Interviewer: The target is a 4Fe-4S ferredoxin-type domain-containing protein from Gammaproteobacteria.

Target sequence: MKTTQRLAERLENPRILSRRRFFSMNWAIERPVDPAPDTSMRVSVCPPPYSAEESAFQSLCSGCGACLSACPVQALSLDAQGKSRFDYAERWCEGCEACAHACPSGALRSDRPWRLAVRAQINTRCTQTNMACGLCAEQCPQQAITLTAGQLPRVDDNCNGCGQCRLSCDMAAITLSL

Starting minibinder: GREEEMKKYFRKFLKFAREQGKRLYNEEVTEELLEEFAKEIKTPEEKELYEMLRAQFREMYARLAAAAQ

Backbone model:
């Protein structure tokens, strides 16, 4: 219930991502740019939310792409084996269950937990030690982040790996890791 | 209190940075944004908060540089 309320509030105010995409000058550039290396997205993936345990997931996921198309934040991709994966380096999960509802095989199901295999880690780029911020704690739908004066914020075991704190951190002080 | 005012002012700067489509990856980007943000100072109280903000970022980047590799 509390997670659903916070998600709805975030969905109503997705300005950061939309504004950044509109601020791009890509349409004004008529010449192609060199493609970026694509290896970083492949290295930073984990099982999708709502997934069966990995062995069952491998049997159930056909690589059909329904979950990729359904995800409103484009957080899922296919790995080298054609299996759906969550991009924890560049994306985040809002817990909307769209991917689970779209999956035809039961590889993803909404009755499984909204939990990713990664956890948030907050590094020394964070200003909290000398300049109070607190955005990550306010944005955490699991209330997994505790602020202590003069210390880096602490991430506890309630973290479900969704990456919303990383998205909101203007200092880029938050990474997700296995 | 003064801490709360500084926090609110810092968040105003962060919102300004987001509106420019920028994250605060390094000192150069942050200093450029601070210079543009300075143009929005309207009161002596805001000037004091701005000078505190600049000082805090200078201290933070010095700390990050000392800790690097």
């Amino acid at each position: 219930m509390k997670t659903t309320q916070r998600l709805a509030e975030r969905l109503e105010n997705p300005r950061i991502l939309s504004r950044r995409r509109f601020f791009s000058m890509n349409w004004a550039i008529e010449r192609p740019v060199d493609p970026a290396p694509d290896t970083s997205m492949r290295v930073s993936v984990c099982p999708p939310p709502y997934s069966a345990e990995e062995s069952a997931f491998q049997s159930l996921c056909s690589g059909c792409g329904a979950c990729l198309s359904a995800c409103p934040v484009q957080a899922l991709s296919l790995d080298a084996q054609g299996k759906s994966r969550f991009d924890y380096a560049e994306r985040w999960c809002e817990g909307c269950e769209a991917c689970a509802h779209a999956c035809p095989s039961g590889a993803l199901r909404s009755d499984r937990p909204w939990r990713l295999a990664v956890r948030a880690q907050i590094n020394t780029r964070c200003t909290q030690t000398n300049m109070a911020c607190g955005l990550c704690a306010e944005q955490c739908p699991q209330q997994a982040i505790t602020l202590t004066a003069g210390q880096l914020p602490r991430v506890d075991d309630n973290c479900n790996g969704c990456g919303q704190c990383r998205l909101s951190c203007d200092m880029a002080a938050i990474t997700l890791s296995l | 209190g003064r801490e709360e005012e500084m926090k609110k002012y810092f968040r105003k700067f962060l919102k300004f940075a987001r509106e420019q489509g920028k994250r605060l990856y390094n000192e150069e980007v942050t200093e450029e944004l601070l210079e543009e943000f300075a143009k929005e100072i309207k009161t002596p109280e805001e000037k004091e908060l701005y000078e505190m903000l600049r000082a805090q970022f200078r201290e933070m980047y010095a700390r990050l540089a000392a800790a690097a590799q």

All structures and binding effects discussed here are computed, not measured.

The first trial changes the binder's glutamate 19 to aspartate and glutamine 56 to arginine. What happens?

Designer: It is predicted to bind much more weakly, so the starting design remains the template. Arg56 keeps the contact with target Met131 and adds a hydrogen bond to the target's Asn130 backbone, while position 19 has no lasting contact in either form. But the binder shifts, and its Arg18, Arg23 and Leu24 lose interactions, which may outweigh the new bond.

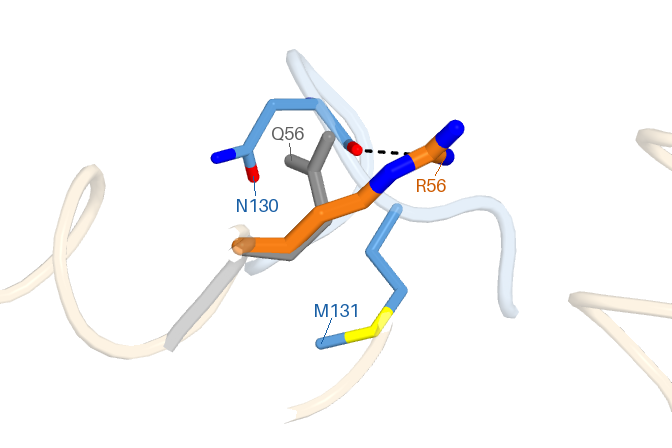
Glutamine 56 to arginine near Asn130 and Met131, with the old side chain gray, the new one orange and target residues blue. Throughout, dashed lines are the polar contacts of just the one model drawn; some don't hold up in repeat predictions, and the text doesn't count them.

Interviewer: What about lysine 7 to methionine with arginine 11 to asparagine, in the first helix?

Designer: Computed binding drops sharply, and no reliable pose emerges. In the template, Lys7 rests against target Ala132, while Arg11 touches target Leu135, hydrogen-bonds to the Cys133 backbone and forms a salt bridge with Glu138. Short, neutral asparagine probably cannot replace that network, though methionine may share the blame.

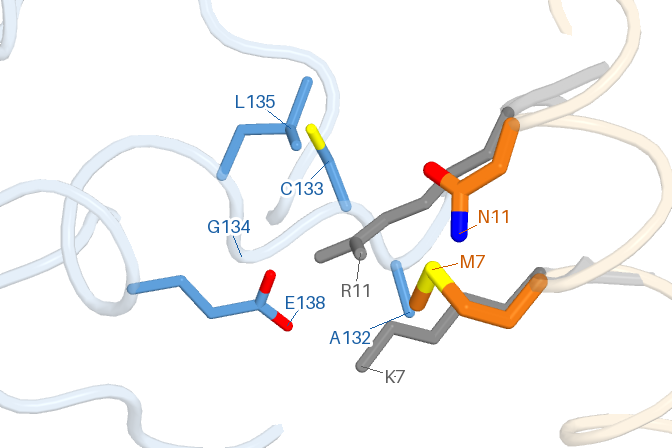
Arginine 11 to asparagine and lysine 7 to methionine, with target Ala132, Cys133, Leu135 and Glu138.

Interviewer: And glutamine 56 to lysine with phenylalanine 57 to leucine, in the third helix?

Designer: This pair is predicted to bind more tightly and becomes the template. Both residues still touch target Met131, though Leu57 gives up Met171. Lys56 bonds to the target's Asn130 backbone, and as the binder moves, its Arg18 gains a hydrogen bond to the target's Ser168 backbone. Arg56 also reached Asn130, so that bond alone does not account for the result.

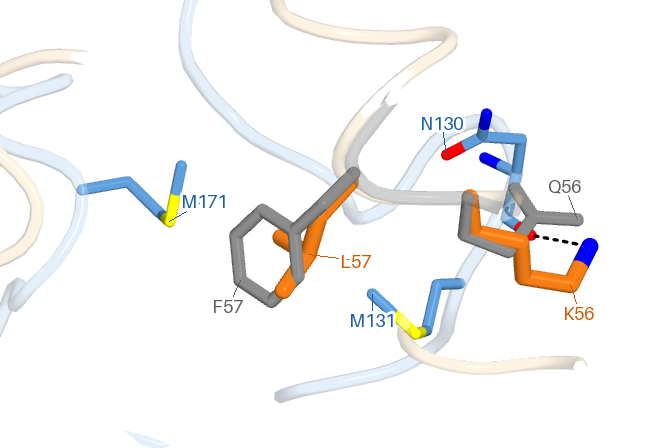
Glutamine 56 to lysine and phenylalanine 57 to leucine, with target Asn130, Met131 and Met171.

Interviewer: Next come leucine 14 to arginine, leucine 53 to valine and leucine 57 to alanine.

Designer: Computed binding falls steeply, leaving the binder's placement uncertain. Leu53 and Leu57 cover target Met131, and shrinking both probably exposes its greasy side chain. Leu14 lies against target Asp170, but any charge attraction from arginine fails to rescue the combination.

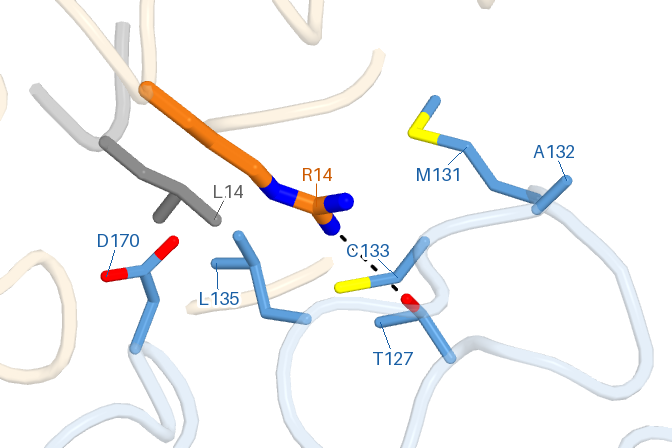
Leucine 14 to arginine, with target Cys133, Leu135 and Asp170.

Interviewer: How about leucine 14 to alanine, tyrosine 61 to arginine and arginine 63 to lysine?

Designer: That variant is predicted to bind more weakly. Ala14 still touches target Asp170, but Arg61 loses tyrosine's marginal contacts, and Lys63 lacks arginine's hydrogen bond to the target's Thr124 backbone. The binder's loop residues Leu24 and Tyr25 also lose their backbone bonds to target Arg125. Some new packing appears, apparently too little to compensate.

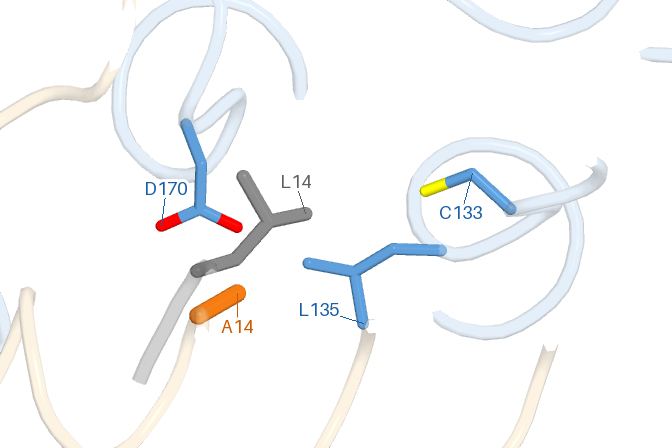
Leucine 14 to alanine, with target Cys133, Leu135 and Asp170.

Interviewer: What do phenylalanine 10 to methionine and glutamate 27 to glutamine do?

Designer: Computed binding goes down a long way, with no dependable pose. Glu27 has no stable target contact, whereas Phe10 sits against target Thr127, Met131 and Cys133. I suspect flexible methionine fills that space less well than a flat ring.

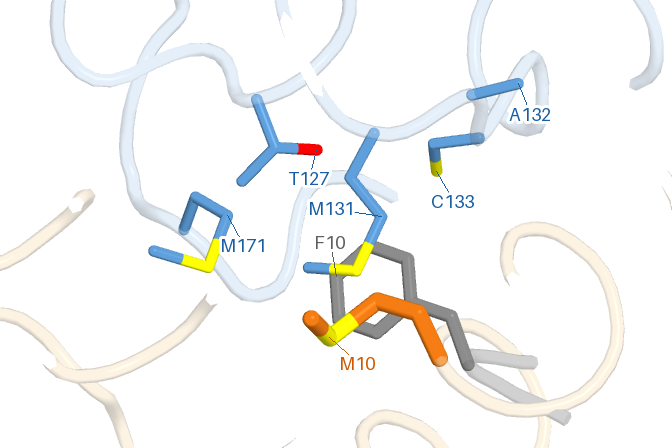
Phenylalanine 10 to methionine, with target Thr127, Met131 and Cys133.

Interviewer: Then methionine 6 to phenylalanine and leucine 64 to isoleucine?

Designer: The design is predicted to bind far more weakly. Position 6 still touches target Met131, and position 64 still touches target Arg125. The pose moves and binder Leu53 leaves Met131, but those contacts hardly explain so large a drop.

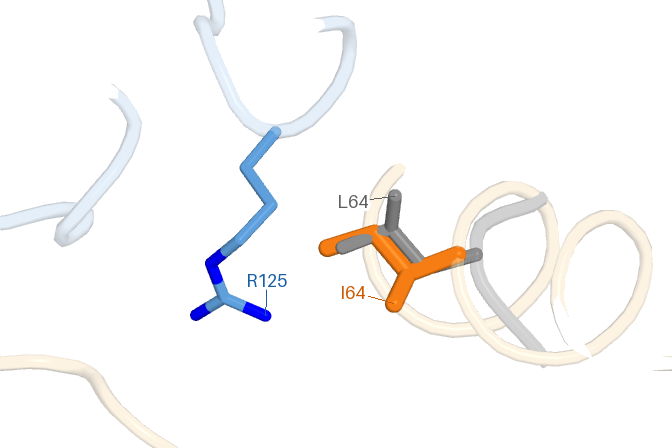
Leucine 64 to isoleucine, beside target Arg125.

Interviewer: What comes of tyrosine 25 to aspartate with glutamate 32 to lysine?

Designer: Computed binding goes up, and both enter the template. Asp25 keeps the hydrogen bond to target Arg125, which uses the binder's backbone, and position 32 has no persistent contact before or after. A negative charge near Arg125 might help, but the pose shifts and the contacts offer no clear explanation.

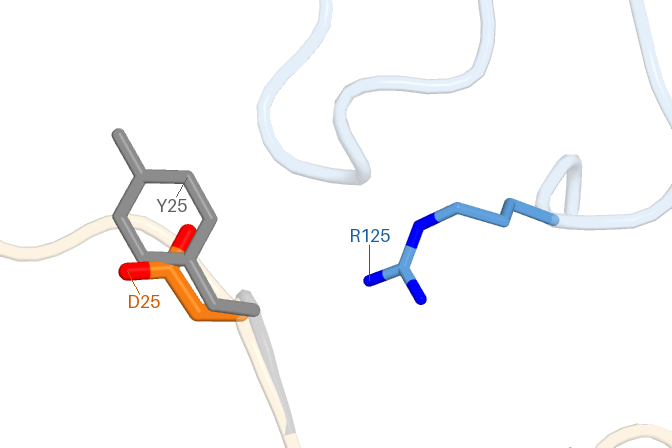
Tyrosine 25 to aspartate, beside target Arg125.

Interviewer: Now arginine 11 to glutamate and leucine 24 to arginine.

Designer: They are predicted to weaken binding greatly, and the model cannot place the binder reliably. Glu11 puts a negative charge where arginine paired with target Glu138, inviting repulsion. Arg24 puts a charge where leucine nestled against target Met171, at a spot whose backbone bonds to target Arg125 and Asp170. Either could be damaging.

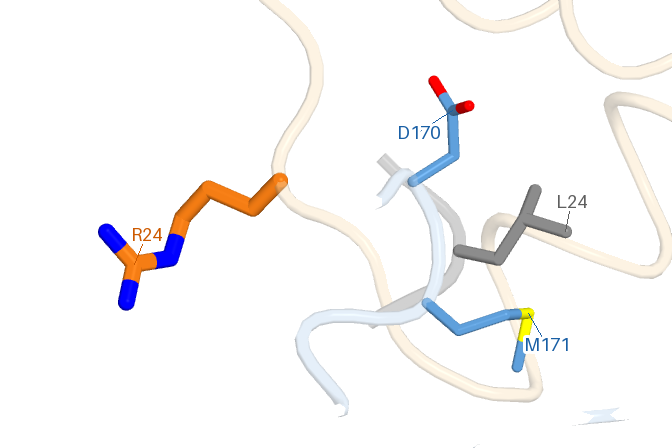
Leucine 24 to arginine, with target Asp170 and Met171.

Interviewer: And leucine 14 to isoleucine, aspartate 25 to tyrosine and leucine 64 to tyrosine?

Designer: Computed binding rises, making this the template. Ile14 touches target Leu135 as well as Asp170. The restored Tyr25 keeps its backbone bond and lies against target Asp170 and Ala172. Tyr64 retains contact with target Arg125, hydrogen-bonds to its backbone and reaches Met171, a good use of a ring tipped with a hydroxyl.

In the shifted pose, binder Arg23 gains a salt bridge to target Asp170, though Leu24 loses its bond to Arg125. The broader coverage plausibly helps, but no single substitution can take the credit.

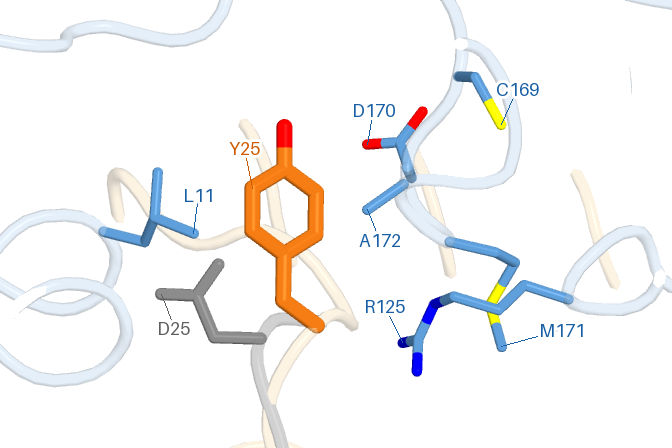
Aspartate 25 to tyrosine, with target Arg125, Asp170 and Ala172.

Interviewer: What about arginine 18 to asparagine with arginine 63 to methionine?

Designer: Predicted binding is much weaker, without a trustworthy pose. Arg18 forms a salt bridge with target Asp170 and bonds to the Ser168 backbone, while Arg63 bonds to the target's Thr124 backbone. Asparagine lacks the charge and reach, and methionine's side chain cannot donate that hydrogen bond.

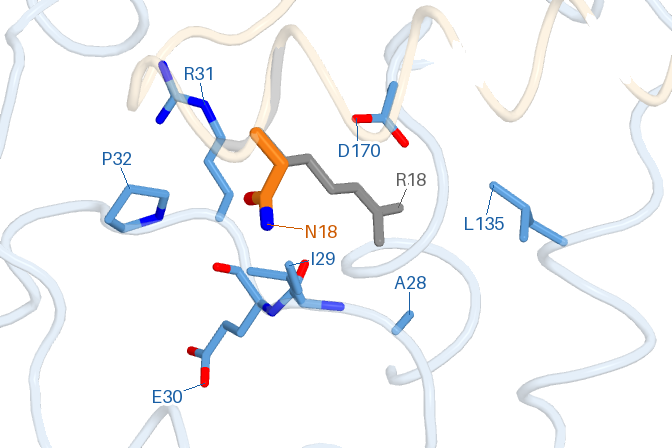
Arginine 18 to asparagine, with target Arg31, Leu135 and Asp170.

Interviewer: Leucine 57 to glutamate and tyrosine 61 to phenylalanine?

Designer: Computed binding goes far down, and no pose is convincing. Leu57 now touches both target Met131 and Met171, likely a poor environment for a carboxylate. Tyr61 only grazes Met171, so it seems the lesser suspect.

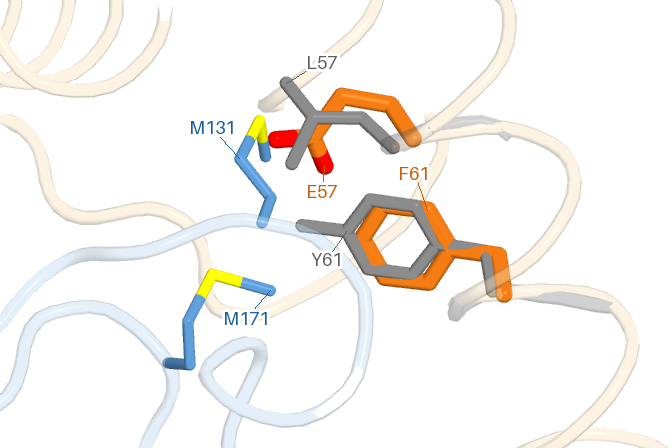
Leucine 57 to glutamate and tyrosine 61 to phenylalanine, with target Met131 and Met171.

Interviewer: How do phenylalanine 10 to leucine, arginine 18 to isoleucine and methionine 60 to tyrosine fare?

Designer: Together they are predicted to bind much more weakly, in no well-defined position. The binder loses Phe10's ring and Arg18's charge, and a bulky ring replaces the flexible Met60 beside target Thr127. Their effects cannot be separated.

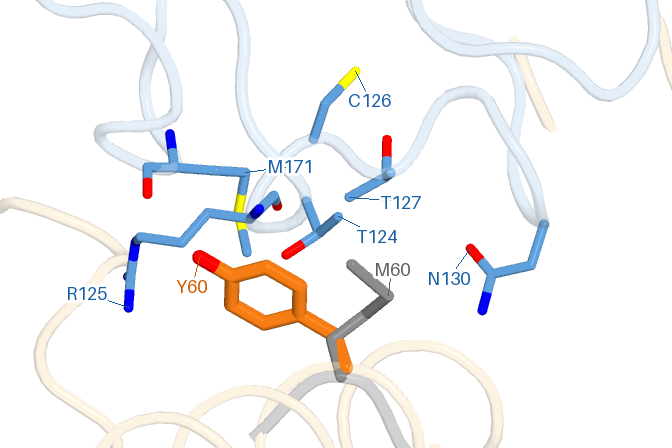
Methionine 60 to tyrosine, with target Arg125, Thr127 and Met171.

Interviewer: And lysine 7 to glutamate with phenylalanine 10 to asparagine?

Designer: Computed binding drops heavily, leaving the pose unresolved. The charge beside target Ala132 is reversed, and a small polar group replaces the ring against target Met131 and Cys133. Methionine, leucine and asparagine at position 10 all accompany large losses, suggesting the ring matters, although each comes with other substitutions.

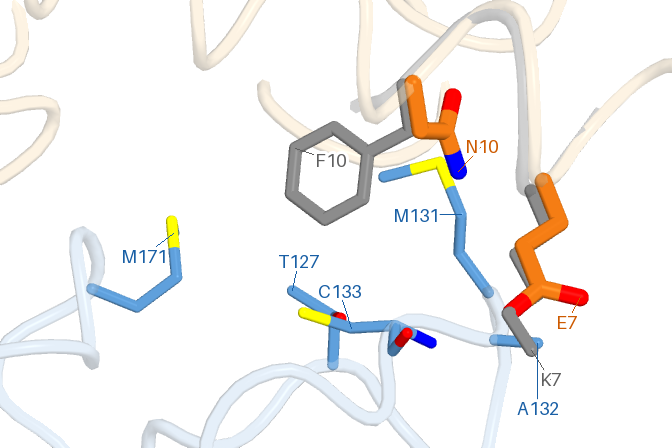
Phenylalanine 10 to asparagine and lysine 7 to glutamate, with target Thr127, Met131, Ala132 and Cys133.

Interviewer: What follows from arginine 23 to alanine and tyrosine 64 to arginine?

Designer: The binder is predicted to hold far more weakly, with no credible pose. Alanine cannot make Arg23's salt bridge to target Asp170 or its hydrogen bond to the Leu167 backbone. Arg64 also brings a positive charge beside target Arg125, where it may be repelled.

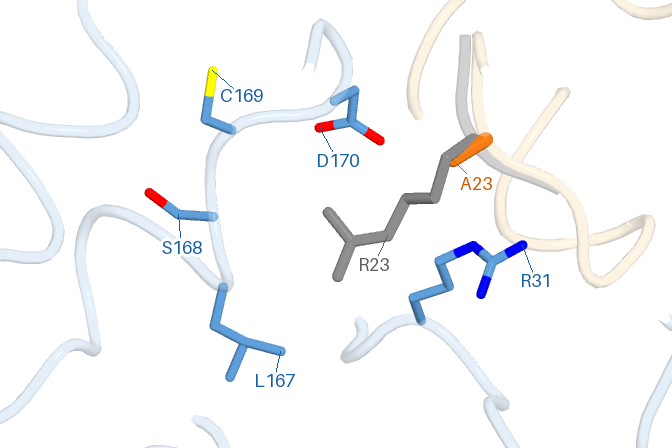
Arginine 23 to alanine, with target Leu167 and Asp170.

Interviewer: Then arginine 18 to alanine with valine 29 to tryptophan?

Designer: There is a large fall in computed binding. Ala18 touches target Trp27 in a shifted pose, but the interactions with Ser168 and Asp170 are gone, and binder Leu57 leaves target Met171. Position 29 makes no lasting target contact either way. As with asparagine and isoleucine at 18, the missing arginine is a likely cause.

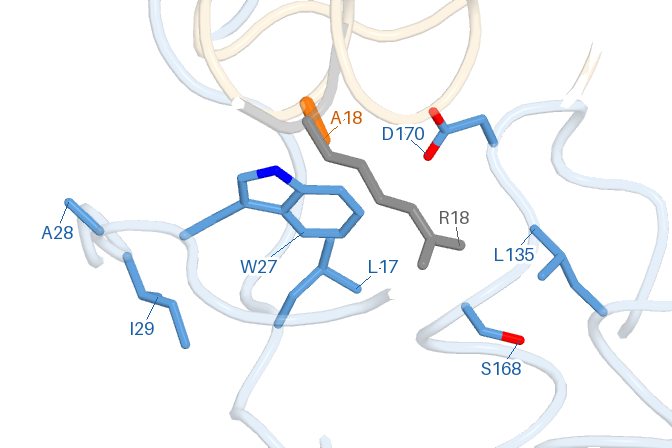
Arginine 18 to alanine, with target Trp27, Ser168 and Asp170.

Interviewer: What about asparagine 26 to serine and methionine 60 to phenylalanine?

Designer: That design is predicted to bind more weakly. Neither residue at 26 engages the target consistently. Phe60 trades target Thr127 for Arg125 and Met171, while binder Arg63 and Tyr64 lose their hydrogen bonds to the target's backbone. The ring may crowd those neighbours, which could also apply to tyrosine at 60.

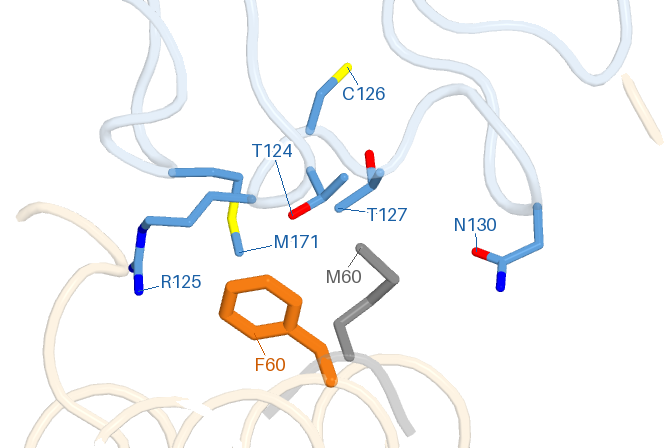
Methionine 60 to phenylalanine, with target Arg125, Thr127 and Met171.

Interviewer: And arginine 23 to methionine with arginine 63 to valine?

Designer: Computed binding goes down markedly. Met23 touches target Arg31 and Asp170 but makes neither the salt bridge nor the bond to Leu167, and Val63 loses hold of Thr124. Nonpolar contact seems a poor replacement for these polar links.

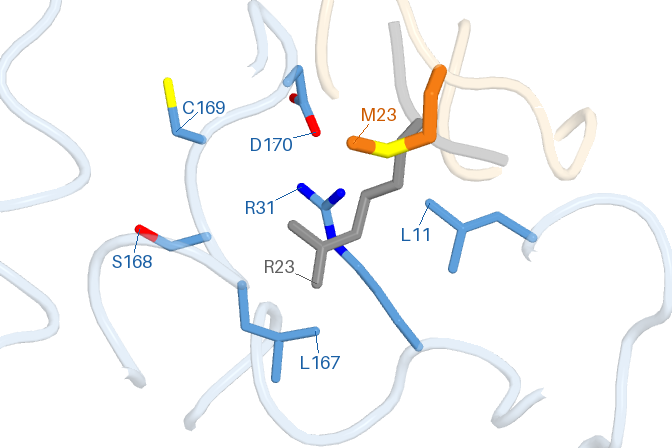
Arginine 23 to methionine, with target Arg31, Leu167 and Asp170.

Interviewer: Which design comes out best overall?

Designer: The template from the tenth trial, predicted to bind much more tightly than the start, with a confidently modelled interface. It carries leucine 14 to isoleucine, glutamate 32 to lysine, glutamine 56 to lysine, phenylalanine 57 to leucine and leucine 64 to tyrosine.

Final sequence: GREEEMKKYFRKFIKFAREQGKRLYNEEVTEKLLEEFAKEIKTPEEKELYEMLRAKLREMYARYAAAAQ

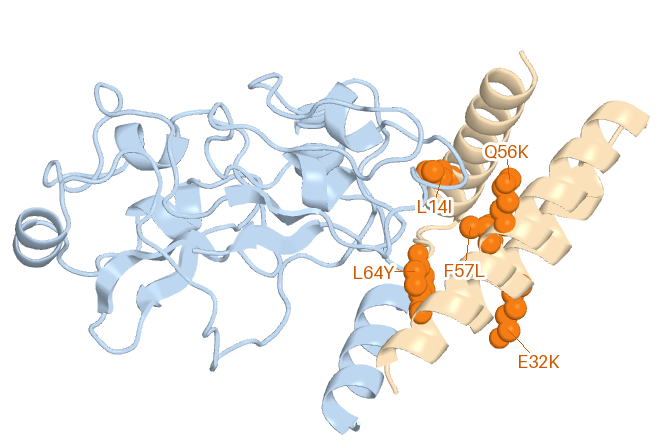
The final complex, with the target pale blue, the binder pale orange and side chains differing from the start as orange spheres.

Interviewer: So what does this target want from a binder?

Designer: Because the substitutions come in groups, the lessons for individual positions are inferences. The predictions favor hydrophobic cover for target Met131 and Met171, from the binder's Met6, Phe10, Leu24, Leu53 and Leu57, with Ile14 against target Leu135 and flexible Met60 beside Thr127.

Around that core they favor long, positive side chains on the binder: Arg11 for target Glu138, Arg18 and Arg23 for Asp170, and Lys56 and Arg63 for the backbone at Asn130 and Thr124. Binder Tyr64 and the loop backbone at 25 hold target Arg125.

They disfavor replacing those arginines, removing the ring at 10, adding a ring at 60, and shrinking or charging the leucines that cover the target's methionines.